The target was an EthD domain-containing protein.

Target sequence: MTKTLYIRFQGTTPSPKGYFPGIFVLANGLARRGILTDEQYRFWRAGNDWYDAHYTNPSHIDPTIYDRGIHPGAVAWFKAHAVHLIERVDGYMELLAAHDVACERIESTNPGKIIYEDDEQVVVVPWEKESPEAARP

Starting minibinder: SEEEKELQAEMKQLDKDIAKVIRTIKSLKPSGDSEDAQEEIKQLKEIAEEVKEVENQEELQEVKEKFYPVADGAAAFGGYHPSDID

Computed backbone of the complex, before any changes:
Amino acid sequence: MTKTLYIRFQGTTPSPKGYFPGIFVLANGLARRGILTDEQYRFWRAGNDWYDAHYTNPSHIDPTIYDRGIHPGAVAWFKAHAVHLIERVDGYMELLAAHDVACERIESTNPGKIIYEDDEQVVVVPWEKESPEAARP
Amino acid sequence: SEEEKELQAEMKQLDKDIAKVIRTIKSLKPSGDSEDAQEEIKQLKEIAEEVKEVENQEELQEVKEKFYPVADGAAAFGGYHPSDID
């Protein structure tokens, strides 16, 4: 049986809180800084509007899904078969590259503990593990 | 001078941008009431006080560089799709 492959696009520099920001957070940050050209801004605005219309926002289903106190480290991954969502990321990758913002595609068949799932995505938290302090002499 | 007028206009705009992020964080429920959200609001208020002490463009840029990472984190707060806090 073939395991589901998950795909995430994220920055290569962790945030001060230890998370690697996703591609949409990175792109929104460029827009916030006011450094997009008119053409880049139109792409970014239209792209965000398209995803809002074609990609379920898990927080609209479960408002606590990304609450950092309840689900620390929660991040979303595309399912690899969601080609129509994944292919549109190419334009965002080009936008980030134009501003020297590094972003990488990562793949996994086990990205974490699934706390939300639909046909096109999962939201995961890191697997719980034993404390290293408990294992020390 | 024209340079001083431009600086004052940019300081006023940054103050408005900071206030907008604070309002956005407060509007997110239930995440906006969390300890993380309250800490981010506190940081943003402190940055807003720093804006008042800006005397030149270099100092303004330094304050912006403190603001943007906090605003970026707030944009990811609550896990909204791409259009959250833009």

All structures and outcomes described here were predicted by computation, and binding was never measured.

## Variant 1: p.Lys29Asn/p.Asp86Ala

Both substitutions fell in binder loops, where Lys29 grazed target Pro63, and Asp86 lay against target Trp44 and formed a salt bridge with Arg45. The variant scored far below its parent, the starting design, and yielded no reliable pose. Losing the salt bridge was a plausible cause, but this comparison could not separate the two changes.

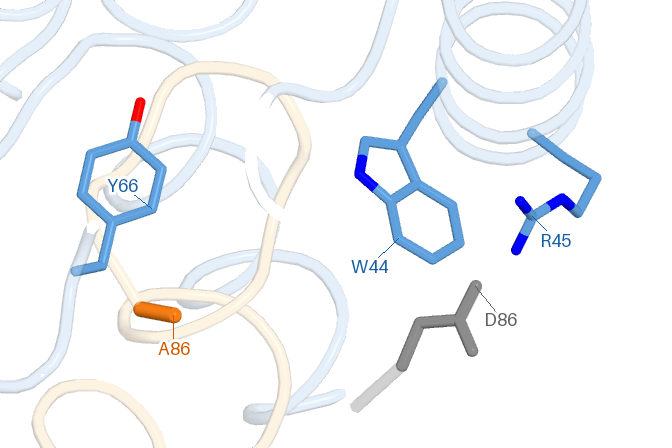
p.Asp86Ala overlaid on the parent's pose, with the old side chain gray, the new one orange, and target Trp44, Arg45 and Tyr66 blue. Dashes in these pictures mark polar contacts in a single prediction; the description keeps to bonds found in a majority of the models.

## Variant 2: p.Pro82Asn

Binder loop residue Pro82 nestled against target Phe24, Asn48 and Tyr51, its backbone hydrogen-bonded to Asn28. With asparagine there, the design scored far below the parent. It could not be placed with confidence, perhaps because a polar amide suited this largely aromatic site poorly.

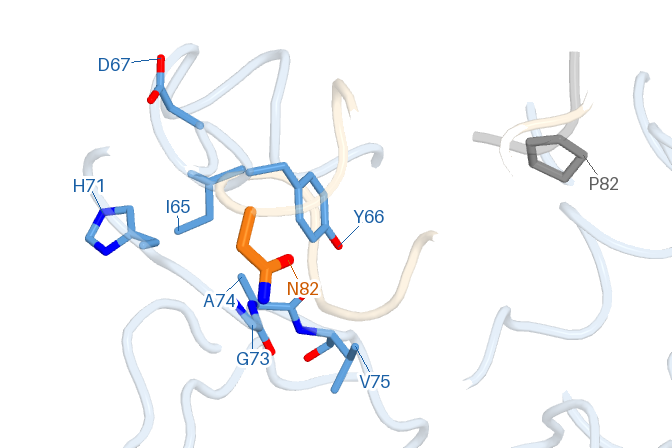
p.Pro82Asn overlaid on the parent's pose, with target residues including Ile65, Tyr66 and Asp67.

## Variant 3: p.Ser83Gln

In the same binder loop, Ser83 hydrogen-bonded to target Asp52. Glutamine scored far below serine and left the binding mode uncertain. The longer side chain may not have fitted where a small hydroxyl did.

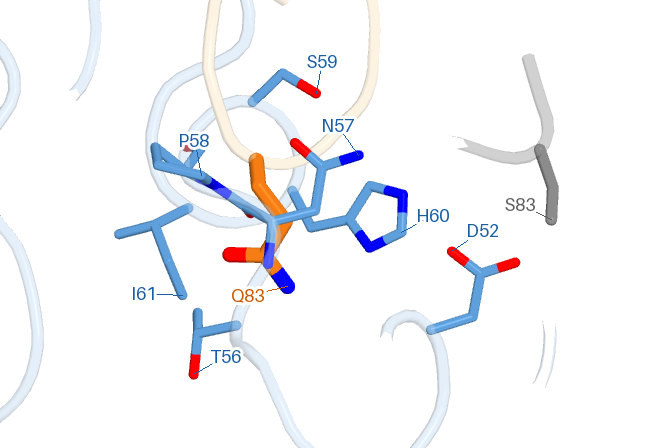
p.Ser83Gln overlaid on the parent's pose, with target residues including Asp52, Thr56 and Asn57.

## Variant 4: p.Tyr68Ser

Tyr68, on the binder's third helix, rested against target Arg32 and Arg33. This variant scored far below the parent, and no dependable pose emerged. An aromatic ring offers arginines a broad surface, which serine probably could not replace.

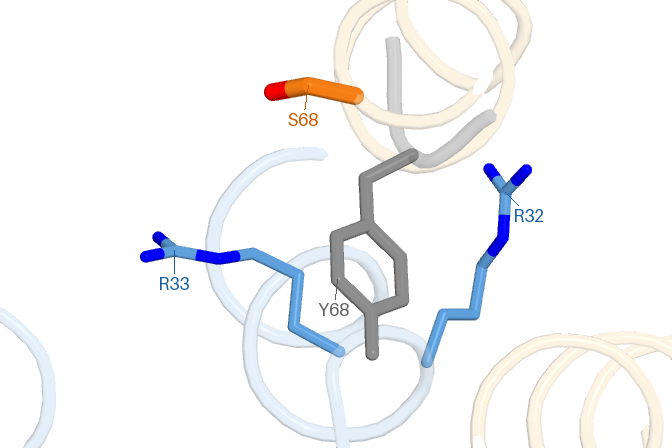
p.Tyr68Ser with target Arg32 and Arg33.

## Variant 5: p.Lys29Asn

Binder Lys29, with its glancing contact to target Pro63, was now replaced alone. The variant scored far above the starting design and became the parent. The pose shifted: Asn29 lay against target Asp67 and hydrogen-bonded to the backbone of Arg68. Binder Leu28 and Ser31 gained hydrogen bonds to target Asp67, and Ser31 also met target Ile70, while binder Asp36 lost its contact with Arg68.

The short, neutral amide apparently let the two loops settle together. The result also identified p.Asp86Ala as the damaging substitution in variant 1.

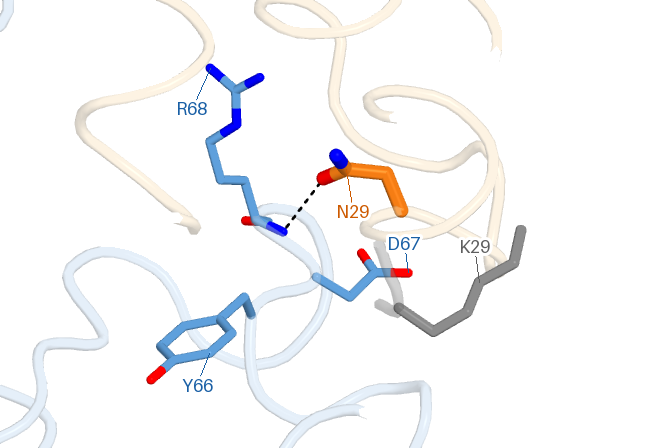
p.Lys29Asn with target Tyr66, Asp67 and Arg68, the old binder overlaid on the new pose.

## Variant 6: p.His81Phe

Binder loop residue His81 touched target Asp52, Tyr55 and Asn57, hydrogen-bonding to Asp52 and the Tyr55 backbone. The variant scored about level with the parent and was not kept. Phenylalanine gave up the hydrogen bonds but also reached target Tyr51 and Thr56, while binder Tyr80 and Pro82 lost some packing. The ring's wider contact may have offset these losses.

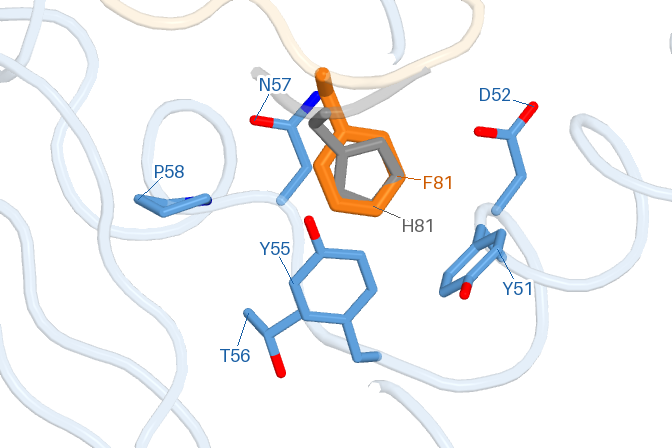
p.His81Phe with target residues including Tyr51, Asp52, Tyr55 and Asn57.

## Variant 7: p.Ala37Asp

Ala37, on the binder's second helix, only brushed target Arg68. Aspartate scored below the parent, although it formed a salt bridge with that arginine. The contacts did not explain the drop; possibly another carboxylate was unfavorable near binder Glu40, which already paired with Arg68.

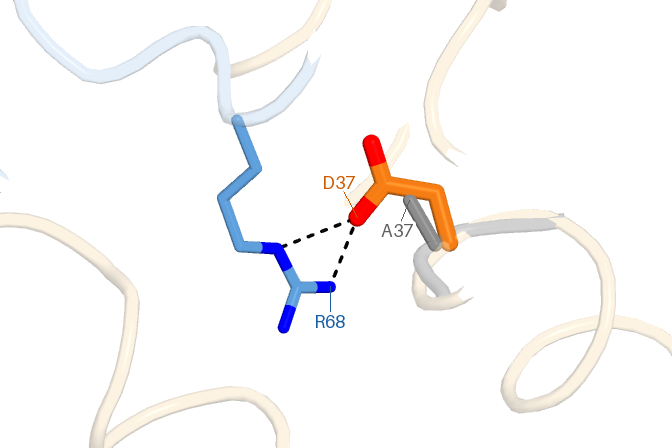
p.Ala37Asp with target Arg68.

## Variant 8: p.Tyr68Gln

Glutamine replaced the binder's helical Tyr68, which spanned target Arg32 and Arg33. The result scored far below the parent. Gln68 reached only Arg33, and binder Pro30, Glu40 and Phe67 lost contact with target Pro63, Lys17 and Arg32, respectively. As with serine, a polar side chain seemed a poor substitute for the ring.

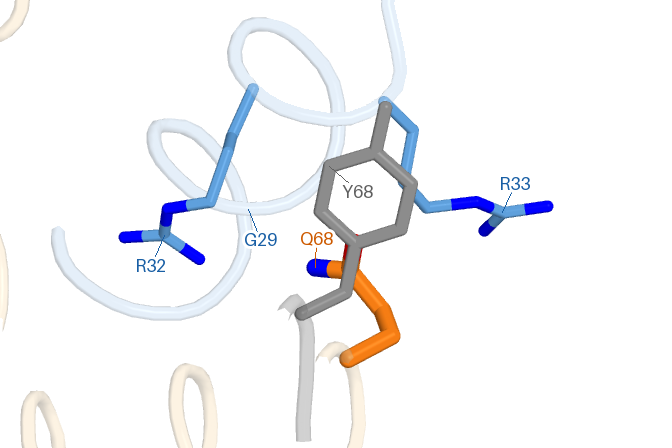
p.Tyr68Gln with target Gly29, Arg32 and Arg33.

## Variant 9: p.Leu28Asn/p.Ser31Tyr

Leu28, on the binder's first helix, and Ser31, in the following loop, both made backbone hydrogen bonds to target Asp67. Ser31 also bonded to Asp67 through its hydroxyl and touched target Ile70. Together the substitutions scored far below the parent. The backbone bonds and Ile70 contact survived, but the side-chain bond vanished and several distant contacts changed. That missing bond was a likely contributor, though neither substitution was tested alone.

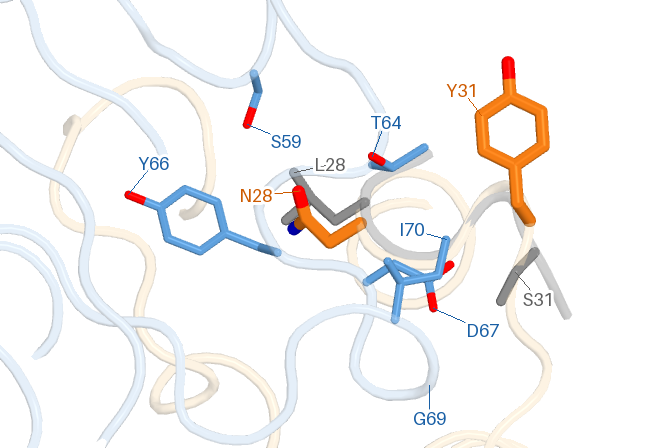
p.Leu28Asn/p.Ser31Tyr with target residues including Tyr66, Asp67 and Ile70.

## Variant 10: p.Asp36Lys

Asp36, on the binder's second helix, lay against target Lys17. The charge reversal scored far below the parent. Lys36 merely skimmed target Arg68, and binder Glu40 and Phe77 both lost contact with Lys17. Repulsion from this positively charged patch was the probable reason.

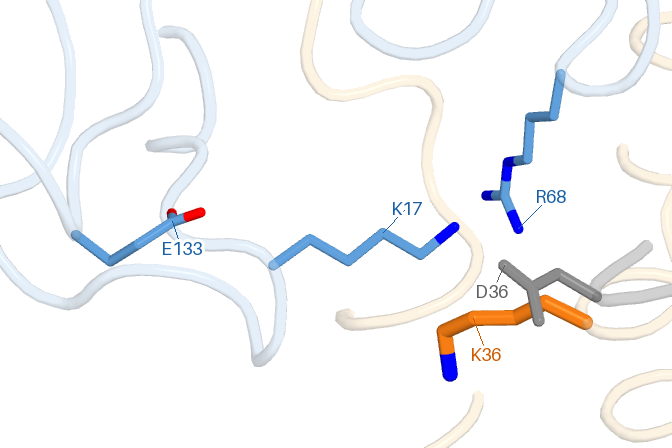
p.Asp36Lys with target Lys17, Arg68 and Glu133.

## Variant 11: p.Leu28Met

Binder Leu28 engaged target Asp67 backbone to backbone. Methionine scored about the same, and leucine was retained. Met28 preserved the bond and added contact with target Tyr66, while binder Pro82 lost target Tyr55. A main-chain interaction could plausibly accommodate either hydrophobic residue.

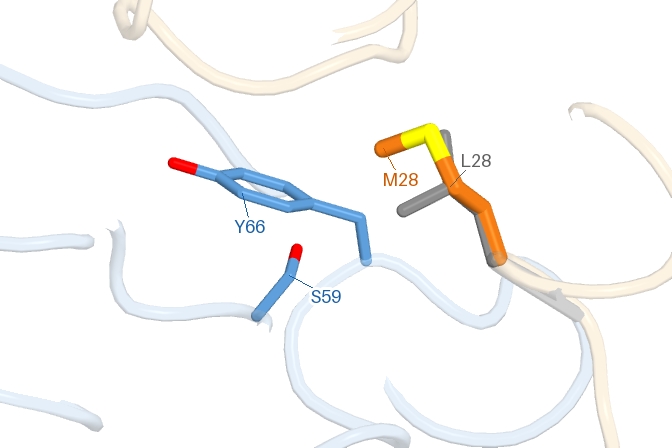
p.Leu28Met with target Ser59 and Tyr66.

## Variant 12: p.Glu40Asp/p.Tyr80Trp

Glu40, on the binder's second helix, formed salt bridges with target Lys17 and Arg68. Binder loop residue Tyr80 sat among target Arg8, Gly22, Phe24, Ala76 and Phe78, hydrogen-bonded to the Phe9 backbone. The pair scored roughly even with the parent and was set aside. Asp40 kept both bridges, and Trp80 occupied much the same pocket without the hydrogen bond. Conserving charge and aromatic bulk apparently sufficed.

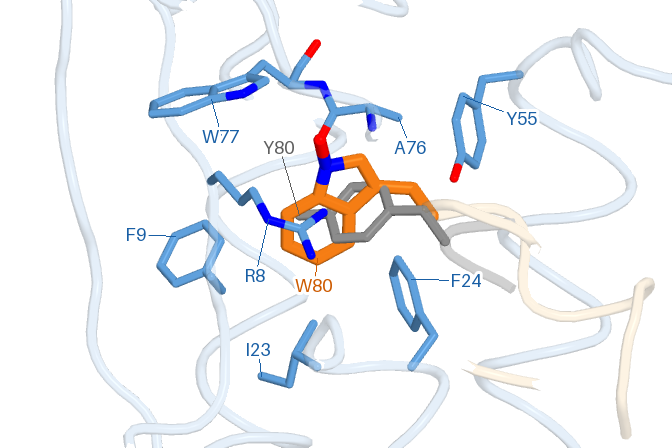
p.Tyr80Trp with target residues including Arg8, Phe9, Ile23 and Phe24.

## Variant 13: p.Phe67Gln/p.Pro82Lys

Phe67, on the binder's third helix, leaned on target Arg32, while binder Pro82 contacted target Phe24, Asn48, Tyr51 and Tyr55. This combination scored far below the parent and gave no trustworthy pose. Like asparagine, lysine probably suited the aromatic site badly, but removing Phe67 could also have mattered.

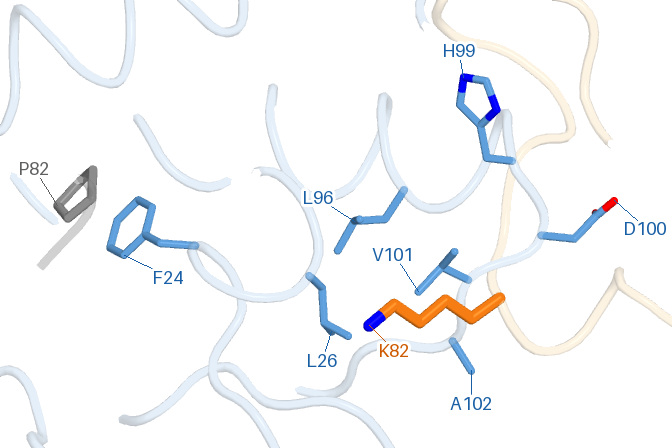
p.Pro82Lys overlaid on the parent's pose, with target residues including Phe24, Leu26 and Leu96.

## Variant 14: p.Glu40Trp/p.Pro82Ala

These substitutions replaced binder Glu40, paired with target Lys17 and Arg68, and binder Pro82 in its aromatic site. The variant scored on a par with the parent, which stayed in place. Trp40 lay against Arg68, and both salt bridges were gone. Ala82 still touched target Phe24 and Asn48, with backbone hydrogen bonds to Asn28 and Asn48. Position 82 thus seemed to accept another small nonpolar residue, although opposing effects could have cancelled.

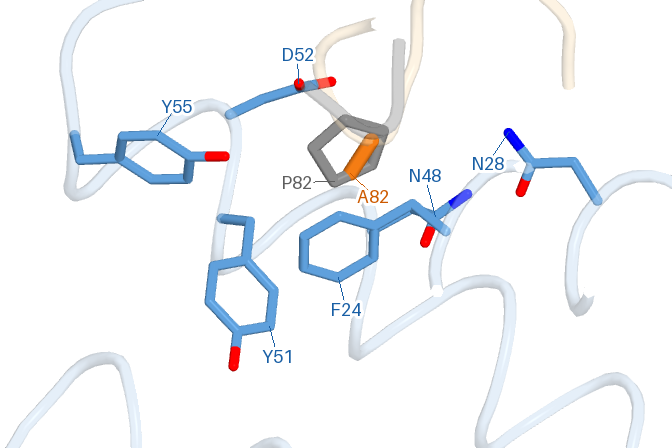
p.Pro82Ala with target residues including Phe24, Asn28 and Asn48.

## Variant 15: p.Ile85Phe

Ile85, in the binder's terminal loop, made a backbone hydrogen bond to target Asn28. Phenylalanine scored above the parent and was carried forward. Its backbone bonded to target Arg32 instead, and binder Glu40 lost its bridge to target Lys17. The ring may have repositioned the tail, but the contacts gave no clear explanation.

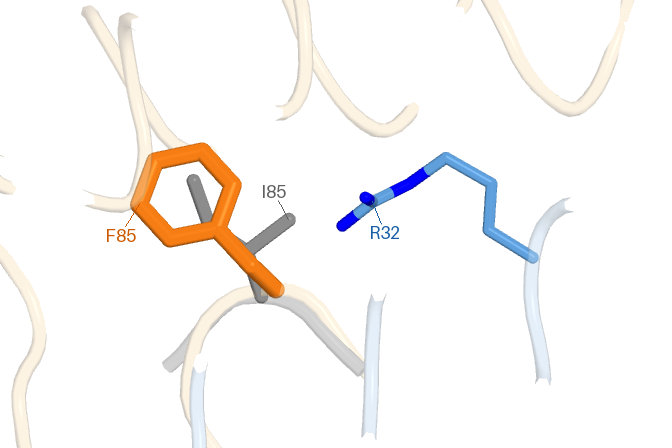
p.Ile85Phe with target Arg32.

## Variant 16: p.Gly73Glu/p.Phe77Gln

On the binder's third helix, Gly73 had no persistent target contact, whereas Phe77 touched target Lys17, Tyr19 and Arg68. The variant scored above the parent, and both substitutions were kept. Glu73 lay along target Lys17 and hydrogen-bonded to its backbone and to Ser15; Gln77 still reached Tyr19 and Arg68. Binder Asp36 gained a salt bridge with target Arg68, while binder His81 lost packing against target Asp52. The added polar contacts probably helped, though neither substitution could be credited alone.

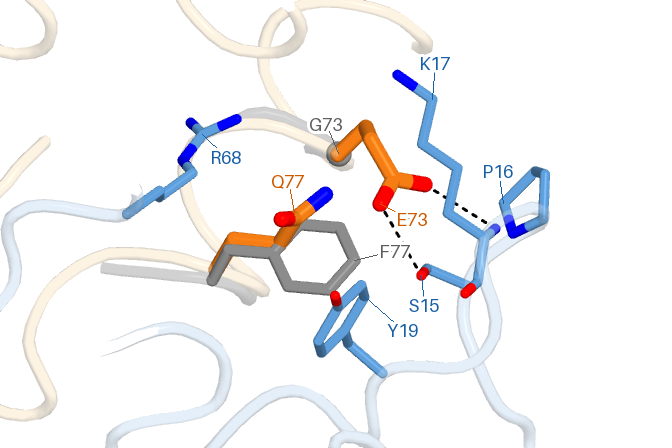
p.Gly73Glu/p.Phe77Gln with target Ser15, Pro16, Lys17, Tyr19 and Arg68.

## The resulting design

The best design was variant 16, carrying p.Lys29Asn/p.Gly73Glu/p.Phe77Gln/p.Ile85Phe. It scored far above the start, and its interface was predicted with confidence.

Final sequence: SEEEKELQAEMKQLDKDIAKVIRTIKSLNPSGDSEDAQEEIKQLKEIAEEVKEVENQEELQEVKEKFYPVADEAAAQGGYHPSDFD

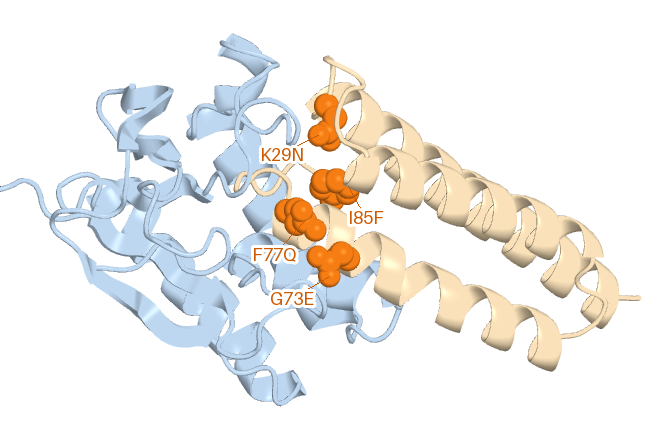
The final complex, with the target pale blue, the binder pale orange and side chains that differ from the start as orange spheres.

Opposite target Asp67 and Arg68, the predictions favored short hydrogen-bonding side chains, binder Asn29 and probably Ser31. Near target Lys17 they favored an acid at binder position 36, and Glu73 together with Gln77. Target Arg32 and Arg33 were best met by aromatic Tyr68, alongside salt bridges from binder Asp72, which was never varied.

In the binder's tail, the preferred pattern was a ring at 80 and at 81, a small nonpolar residue at 82, serine at 83, phenylalanine at 85, and aspartate at 86 facing target Arg45. Binder position 40 appeared more permissive. The changes to avoid were a positive charge at 36, an extra acid at 37, loss of the ring at 68 or the acid at 86, polar or charged residues at 82, and added bulk at 83 and possibly 31.